A binder for this site on a glutathione transferase from Pseudomonadota faces a mixed chemical problem. Aromatic and aliphatic side chains lie close to lysines, a glutamate and polar loops, so covering the nonpolar surface also means accommodating groups that are comfortable in water. Every structure and binding change described here is a computational prediction, not an experimental observation.

Target sequence: MKLYKVALAPNPTKVMLYIAERAELGTDMGIEQVTVNTVKGHHKEPEHLIRNPFGTVPALELDDGTFIKESLAIIMFLEHKFPNKALITGTPEARGHAIDIERIVDLRIAGPMGGYGHATNSPLGYPADPERAESLKENMQTPLNHLEELLKDKRPLLTGDQISLADCTLQASLQFIRFVEADVLGDRPLLRAWDQRYRERPAAQAVLKW

Starting minibinder, 69 residues: SSRPLLSPSRVLMAMMRNGPANVKLEKEEIKALLSHMGRAKTVDVDDPKQRDEALDEILEEFGFSLKDN

This is the structural model for those sequences.
Amino acid sequence: MKLYKVALAPNPTKVMLYIAERAELGTDMGIEQVTVNTVKGHHKEPEHLIRNPFGTVPALELDDGTFIKESLAIIMFLEHKFPNKALITGTPEARGHAIDIERIVDLRIAGPMGGYGHATNSPLGYPADPERAESLKENMQTPLNHLEELLKDKRPLLTGDQISLADCTLQASLQFIRFVEADVLGDRPLLRAWDQRYRERPAAQAVLKW
Amino acid sequence: SSRPLLSPSRVLMAMMRNGPANVKLEKEEIKALLSHMGRAKTVDVDDPKQRDEALDEILEEFGFSLKDN
Repeated sequence: MKLYKVALAPNPTKVMLYIAERAELGTDMGIEQVTVNTVKGHHKEPEHLIRNPFGTVPALELDDGTFIKESLAIIMFLEHKFPNKALITGTPEARGHAIDIERIVDLRIAGPMGGYGHATNSPLGYPADPERAESLKENMQTPLNHLEELLKDKRPLLTGDQISLADCTLQASLQFIRFVEADVLGDRPLLRAWDQRYRERPAAQAVLKW
Repeated sequence: SSRPLLSPSRVLMAMMRNGPANVKLEKEEIKALLSHMGRAKTVDVDDPKQRDEALDEILEEFGFSLKDN
């Protein structure tokens, strides 16, 4: 299988962190990683549009030559294909809560962080939009407060004691925010401590560039 | 007085947008980027060949390649 990706971009980074965390747990998925030059626009060229018609990364090429494009769908496919020591396990309730936290992070925090970074200091050269940036930052406050509240029970990671998809999703977006020289965490010392802990993990050291 | 130095992320953005040959970078800006990328001890920034090869390798990590025209 081949993962088409680029460094620093949140969605490919989420998948790369997940793969690295699974490798740290002993699962080698045999995935070749292929960089797509997004600065030169190769993600919009016909060769890549066959892989992903939306012109985005990531894209996972399966052994049968088909493609999965959504980062969560890629991860869920890998969870099913390699079930031993998968990250989404346990009772239906535990699985539901783990997915719930990941969807909250992705939709209410990571998405707006991506928009905020492009509205303030886009690596792709998009024009700044200060009103949009402020609106996105305001929209992140409630979900960030929710995560800060979850961490008050002294859990080391977002879903408890074990590494989760939500951890990968949030860290992938924080790398992008660091790269664009922003700070959106505000006065949330537990999230800041979580960020420091996550960045010390071997998987984070192997994948993160910022 | 001299211009303020660009941060490592702004140096990388400038090279990504314009190509490294089209950006006038200060020696200290290049050294800071190399240090951030963990290459500070292995690259002599005063040797144009070593410097340019290291910058090209960094750009390739981020999806930019001079060989792609």

The binder's first helix lies against target P123, F179, E181 and W210, and its second reaches K209 and W210. Its third helix and the following loop meet target A7, L8, N37, K40 and K209. Each candidate is made from the working design, the best sequence so far, and is compared with it. Mutations always refer to the binder.

## Candidate 1: S9Y

Binder S9, in the first helix, hydrogen-bonds to the backbone of target F179 and rests against F179 and W210. S9Y yields a binder predicted to grip the target far less firmly than the working design. No reliable bound arrangement emerges, so the tyrosine's contacts are unknown. Its ring probably cannot fit the space that serine occupies.

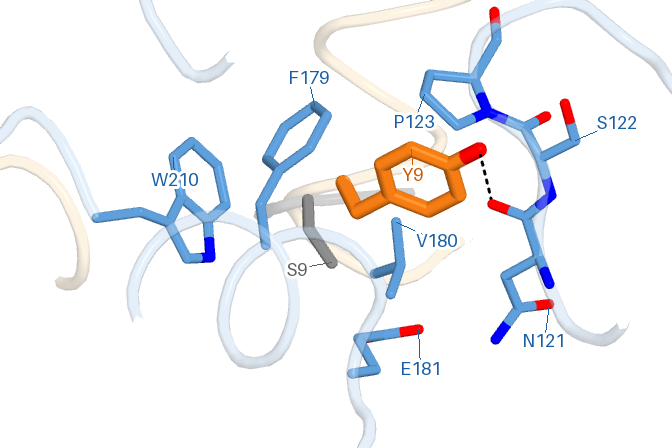
S9Y near target F179, E181 and W210, with the old side chain in gray, the new one in orange and target residues in blue. In every panel, a dashed line is a polar contact in that particular model; some don't hold up in repeat predictions, and the text doesn't count them.

## Candidate 2: S7W/F64N

Both binder positions lie in loops: S7 hydrogen-bonds to target E181, and F64 leans on target K40. The modelled interface after S7W/F64N is less stable. W7 only grazes E181, while N64 settles against target V39. Binder R17 gains a hydrogen bond to target N121, but binder S9 loses its bond to the F179 backbone. The lost hydrogen bonds may be responsible, though either mutation could contribute.

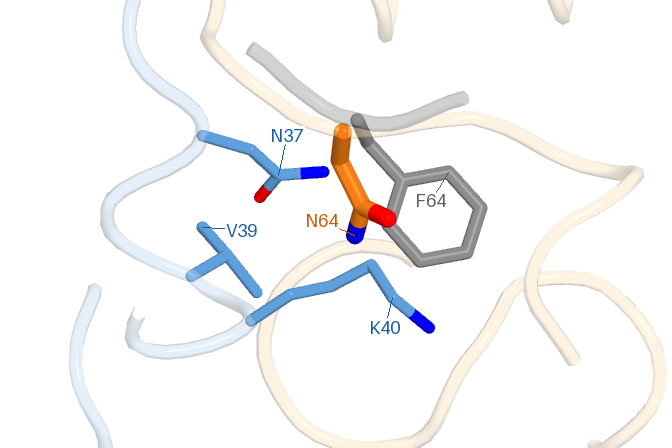
F64N beside target N37, V39 and K40.

## Candidate 3: S9W

Tryptophan replaces the serine that sits against target F179 and W210 and bonds to the F179 backbone. With S9W, affinity is expected to fall sharply. As with tyrosine, the binder cannot be placed on the target with confidence. Together the results suggest that this position has no room for a large aromatic side chain.

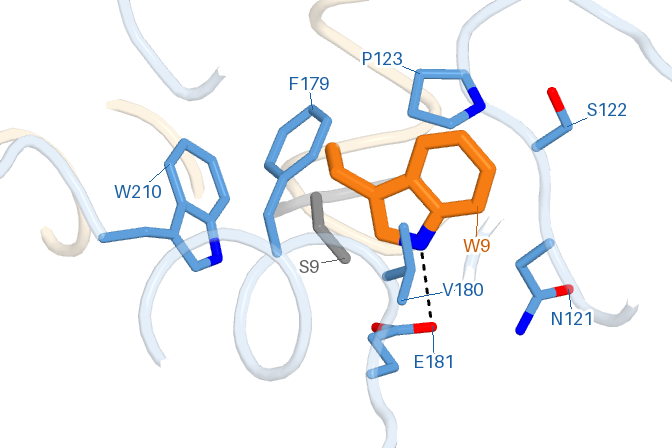
S9W with target P123, F179, E181 and W210.

## Candidate 4: R17Y

Binder R17 reaches from the first helix to hydrogen-bond with the backbone of target S122. When evaluated, R17Y hurts predicted binding. The tyrosine lies against target V39 instead. Arginine's long, flexible chain ends in hydrogen-bond donors well suited to a loop backbone, and a nonpolar contact seems a poor exchange.

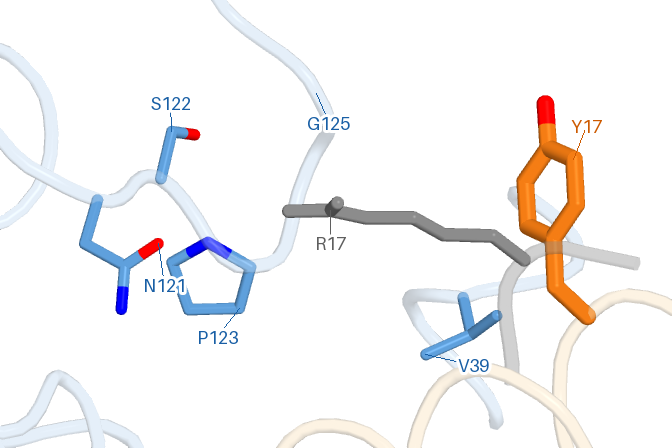
R17Y with target V39, N121 and S122.

## Candidate 5: M13V

Binder M13, also in the first helix, nestles against target P123 and F179. M13V gives a binder predicted to hold on about as firmly as the working design. Valine keeps both partners, which suggests that a shorter hydrophobic side chain suffices. A tie does not replace the working design, so methionine stays.

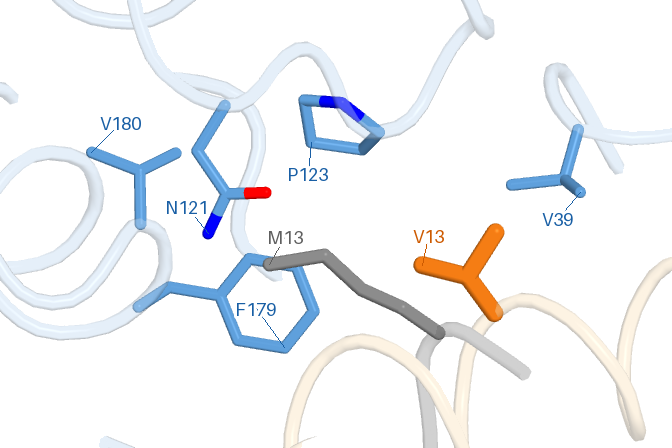
M13V beside target P123 and F179.

## Candidate 6: E61R/F64R

Binder E61, in the third helix, forms a salt bridge with target K209, while binder F64 touches target K40. After E61R/F64R, the computed interface is less stable. R61 sits near K209, and R64 lies against target N37 and K40, so each arginine faces another positive charge. Repulsion plausibly outweighs the added contacts of binder S9 with target E181 and binder M37 with target W210.

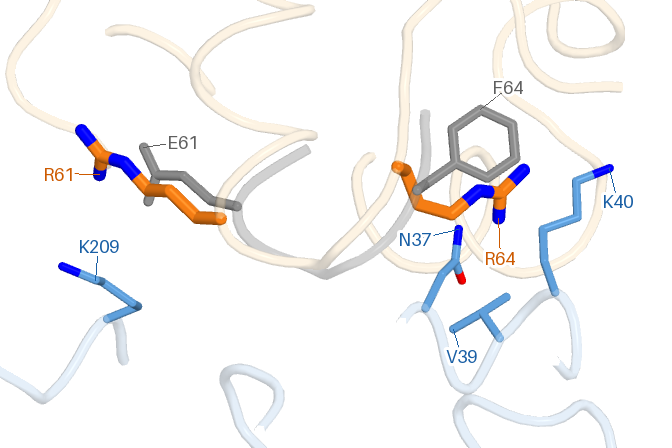
E61R/F64R with target N37, K40 and K209.

## Candidate 7: S1M/A14S

Neither S1, at the binder's amino terminus, nor A14, in its first helix, has a lasting contact with the target. With S1M/A14S, predicted affinity stays about where it is. The new residues also remain clear of the interface. Binder S9 gains a hydrogen bond to target E181 and binder M37 meets target W210, without evident benefit. The mutations are not kept.

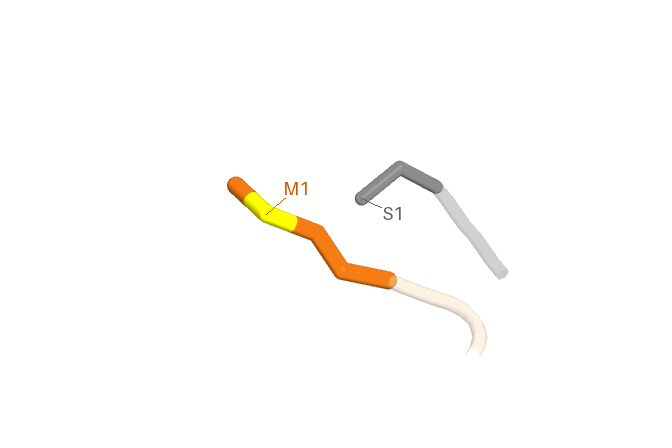
S1M, with the old binder laid onto the new pose and no target residue close enough to draw.

## Candidate 8: R10Y/H36E

Binder R10, in the first helix, makes a salt bridge with target E181. Binder H36, in the second, bonds to the backbone of target K209 and touches W210. R10Y/H36E impairs computed binding. Y10 turns to hydrogen-bond with target N121, while E36 keeps W210 but drops the backbone bond. Binder E61 also loses its salt bridge to K209. These polar losses probably cost more than binder P8 and M37 gain by meeting W210, but the mutations cannot be judged separately.

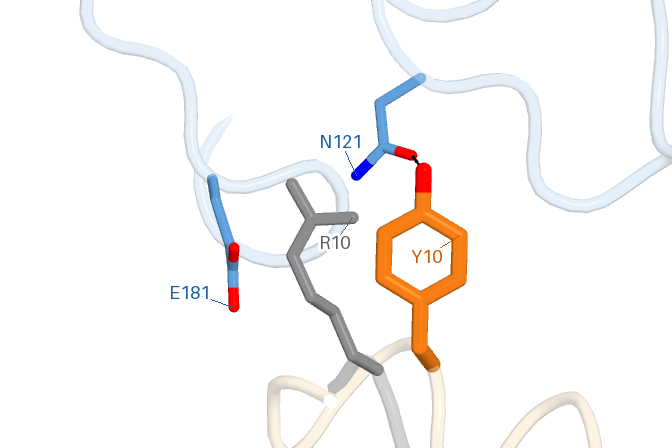
R10Y with target N121 and E181.

## Candidate 9: S7Q/R10E

Binder S7 and R10 share target E181, through a hydrogen bond and a salt bridge respectively. S7Q/R10E yields a binder expected to grip less firmly than the working design. Q7 finds no steady partner, and E10 brings a negative charge close to E181. A new hydrogen bond from binder S9 to that glutamate apparently cannot offset the repulsion and lost pairings.

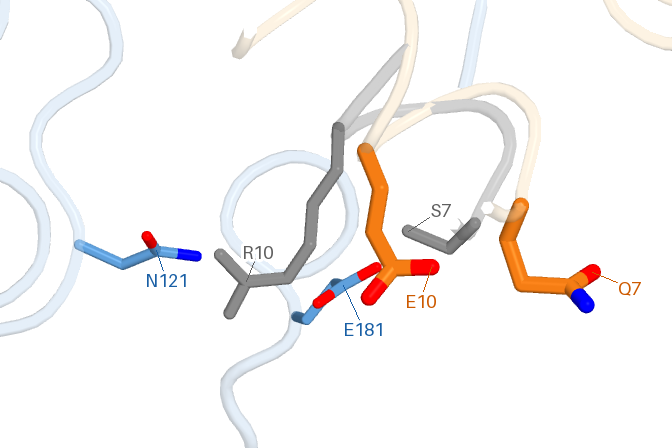
S7Q/R10E near target N121 and E181.

## Candidate 10: E60T

Binder E60, in the third helix, only brushes target T35. The modelled interface after E60T is more stable, and this candidate becomes the working design. Threonine touches T35 just as lightly, so local contacts do not explain the result. Elsewhere, binder M37 now meets target K209 and W210, and binder E61 presses against K209, while binder F62 leaves W210. The benefit may be indirect.

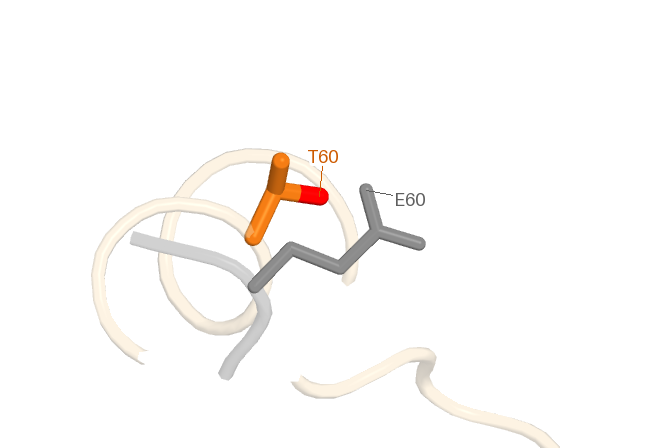
E60T, with no target residue close enough to draw.

## Candidate 11: L34I/E61K

Binder L34, in the second helix, has no regular target partner, whereas E61 lies against target K209 and pairs with its charge. With L34I/E61K, affinity is predicted to decrease. I34 stays out of contact, and K61 makes a backbone-to-backbone hydrogen bond with target A7. The binder shifts, gaining hydrogen bonds through S9 and R17 while its G63 and F64 lose target N37. Charge reversal near K209 is the likelier cause, as in E61R/F64R, though it is not isolated.

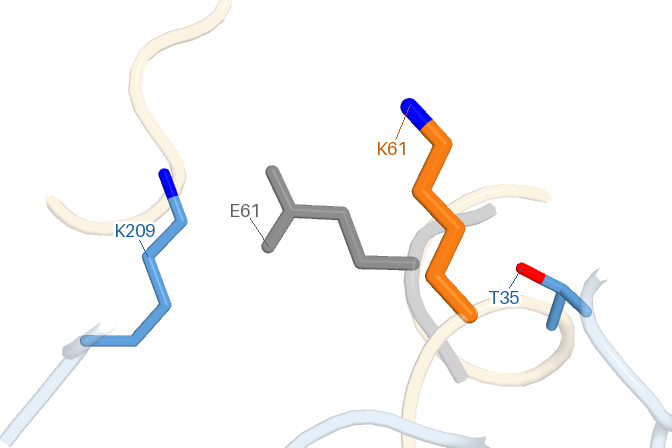
E61K with target T35 and K209.

## Candidate 12: L12I/F64M

In the working design, L12 of the first helix rests on target F179 and W210, and F64 spans target N37, V39 and K40. L12I/F64M helps predicted binding, and both mutations are carried forward with E60T. I12 keeps the aromatic partners, while M64 touches only V39. Binder S9 gains a hydrogen bond to target E181, and binder R17 bonds to target N121 and the S122 backbone, although binder M13, M16 and M37 lose some packing. The reshaped hydrophobic residues may seat the first helix better, but neither can take sole credit.

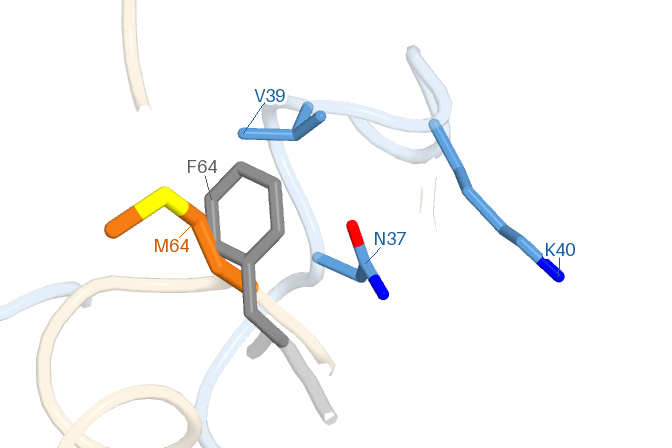
F64M beside target N37, V39 and K40.

## Candidate 13: R10Q

Binder R10 still lies against target E181 in a salt bridge. R10Q produces a binder whose computed grip is about as firm as the working design's, and arginine is retained. Glutamine stays against E181 and hydrogen-bonds to it. A neutral donor can apparently stand in for the positive charge here.

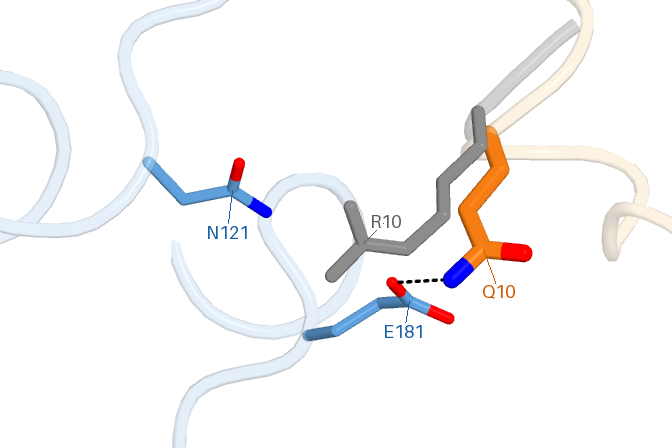
R10Q with target N121 and E181.

## Candidate 14: I12F/R17V

Binder I12 contacts target F179 and W210, while R17 bonds to target N121 and S122 and lies along G125. After I12F/R17V, the predicted interface is far less stable. F12 keeps both aromatic neighbors, but V17 merely skims target V39. The binder shifts, and its R10 trades the E181 salt bridge for a hydrogen bond to target N121. Valine's side chain cannot replace arginine's bonds, and the larger phenylalanine may displace the helix, so both could contribute.

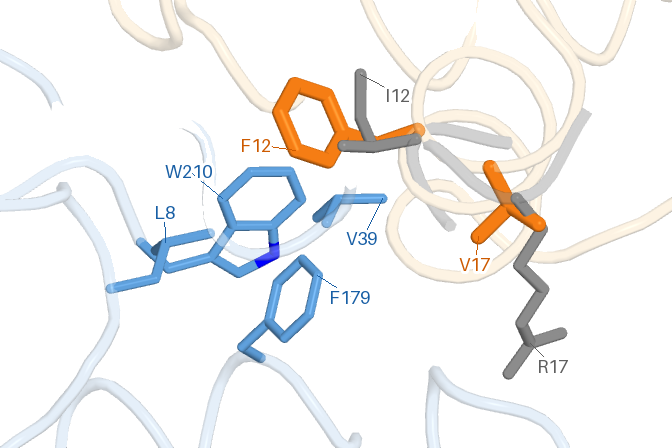
I12F/R17V with target L8, V39, F179 and W210, the old binder laid onto the new pose.

## Candidate 15: T60H

Binder T60 makes only glancing contact with T35, in a strand of the target. With T60H, affinity is expected to remain much the same. Histidine does reach far enough to rest against T35, which suggests that this contact is worth little. The working design keeps threonine.

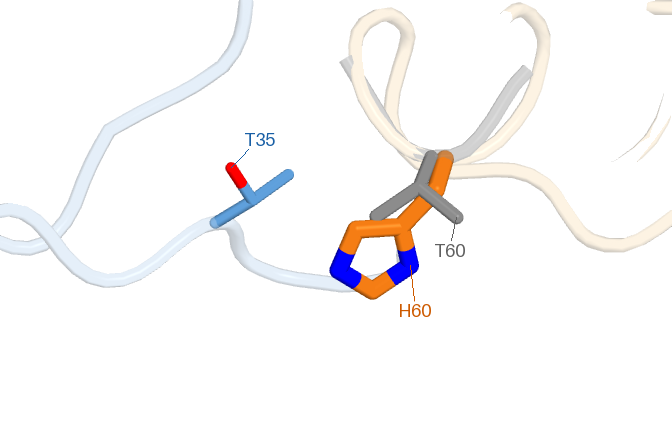
T60H beside target T35.

## Candidate 16: S7D

The hydroxyl of binder S7 hydrogen-bonds to target E181. S7D weakens modelled binding. Aspartate sets one carboxylate beside another, and binder S9 loses its bonds to E181 and the target F179 backbone. Binder R17 also leaves target G125, while binder M16 regains target V39. Repulsion probably unsettles the neighboring hydrogen bonds.

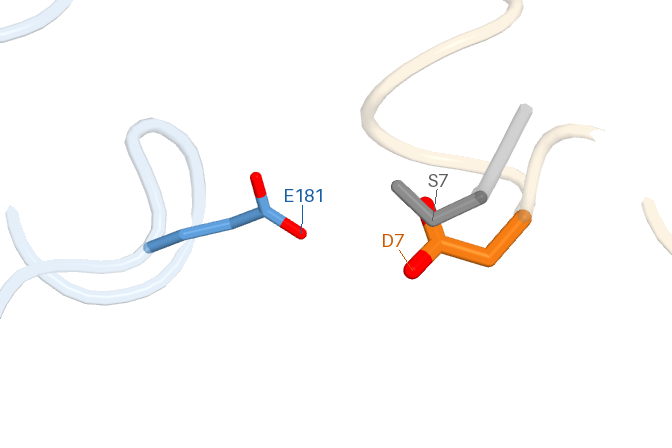
S7D beside target E181.

## Candidate 17: E57D

Binder E57, in the third helix, makes no persistent contact with the target. E57D yields a binder predicted to grip about as firmly as the working design. Aspartate preserves the charge and likewise has no steady partner, which probably explains the tie. The mutation is not adopted.

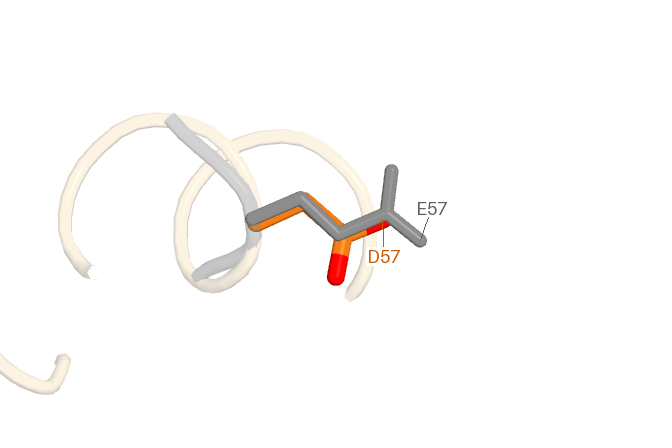
E57D, with no target residue near enough to draw.

## What the predictions favor

The best design overall carries L12I/E60T/F64M. It is predicted to bind far better than the start, with a confidently modelled interface.

Final sequence: SSRPLLSPSRVIMAMMRNGPANVKLEKEEIKALLSHMGRAKTVDVDDPKQRDEALDEILTEFGMSLKDN

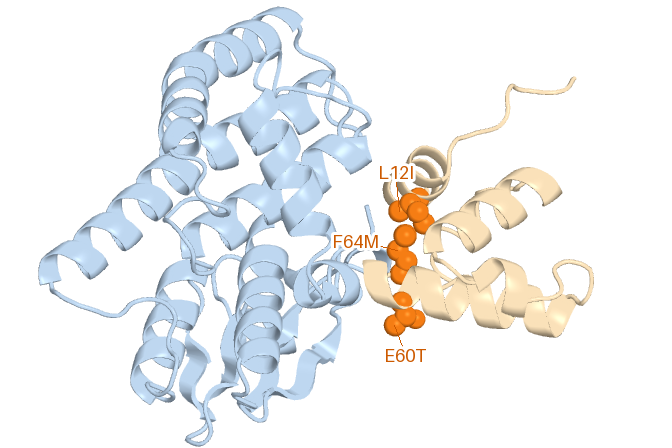
The final complex, with the target in pale blue, the binder in pale orange and side chains that differ from the start as orange spheres.

The predictions favor a first helix that fits closely against target P123, F179 and W210. That means a small serine at binder position 9 and aliphatic side chains at 12 and 13, with isoleucine at 12 in the best design and either methionine or valine at 13. Hydrogen-bond donors flank this patch: serine at 7 and arginine or glutamine at 10 face target E181, and arginine at 17 reaches target N121 and S122.

Beyond that helix, binder H36 and F62 meet target K209 and W210, with F62 also covering A7 and L8. Binder G63, M64 and D68 hold the target stretch from N37 to K40. None of these positions is varied alone, but methionine at 64 belongs to a favored pair. Threonine or histidine is preferred to glutamate at 60. Glutamate remains the safest choice at 61, although its salt bridge is absent from the final model.

The predictions argue against large rings at binder position 9, acids facing target E181, and side chains at 17 that give up the loop hydrogen bonds. On the evidence of paired mutations, they also disfavor positive charges at 61 and 64, next to target K209 and K40.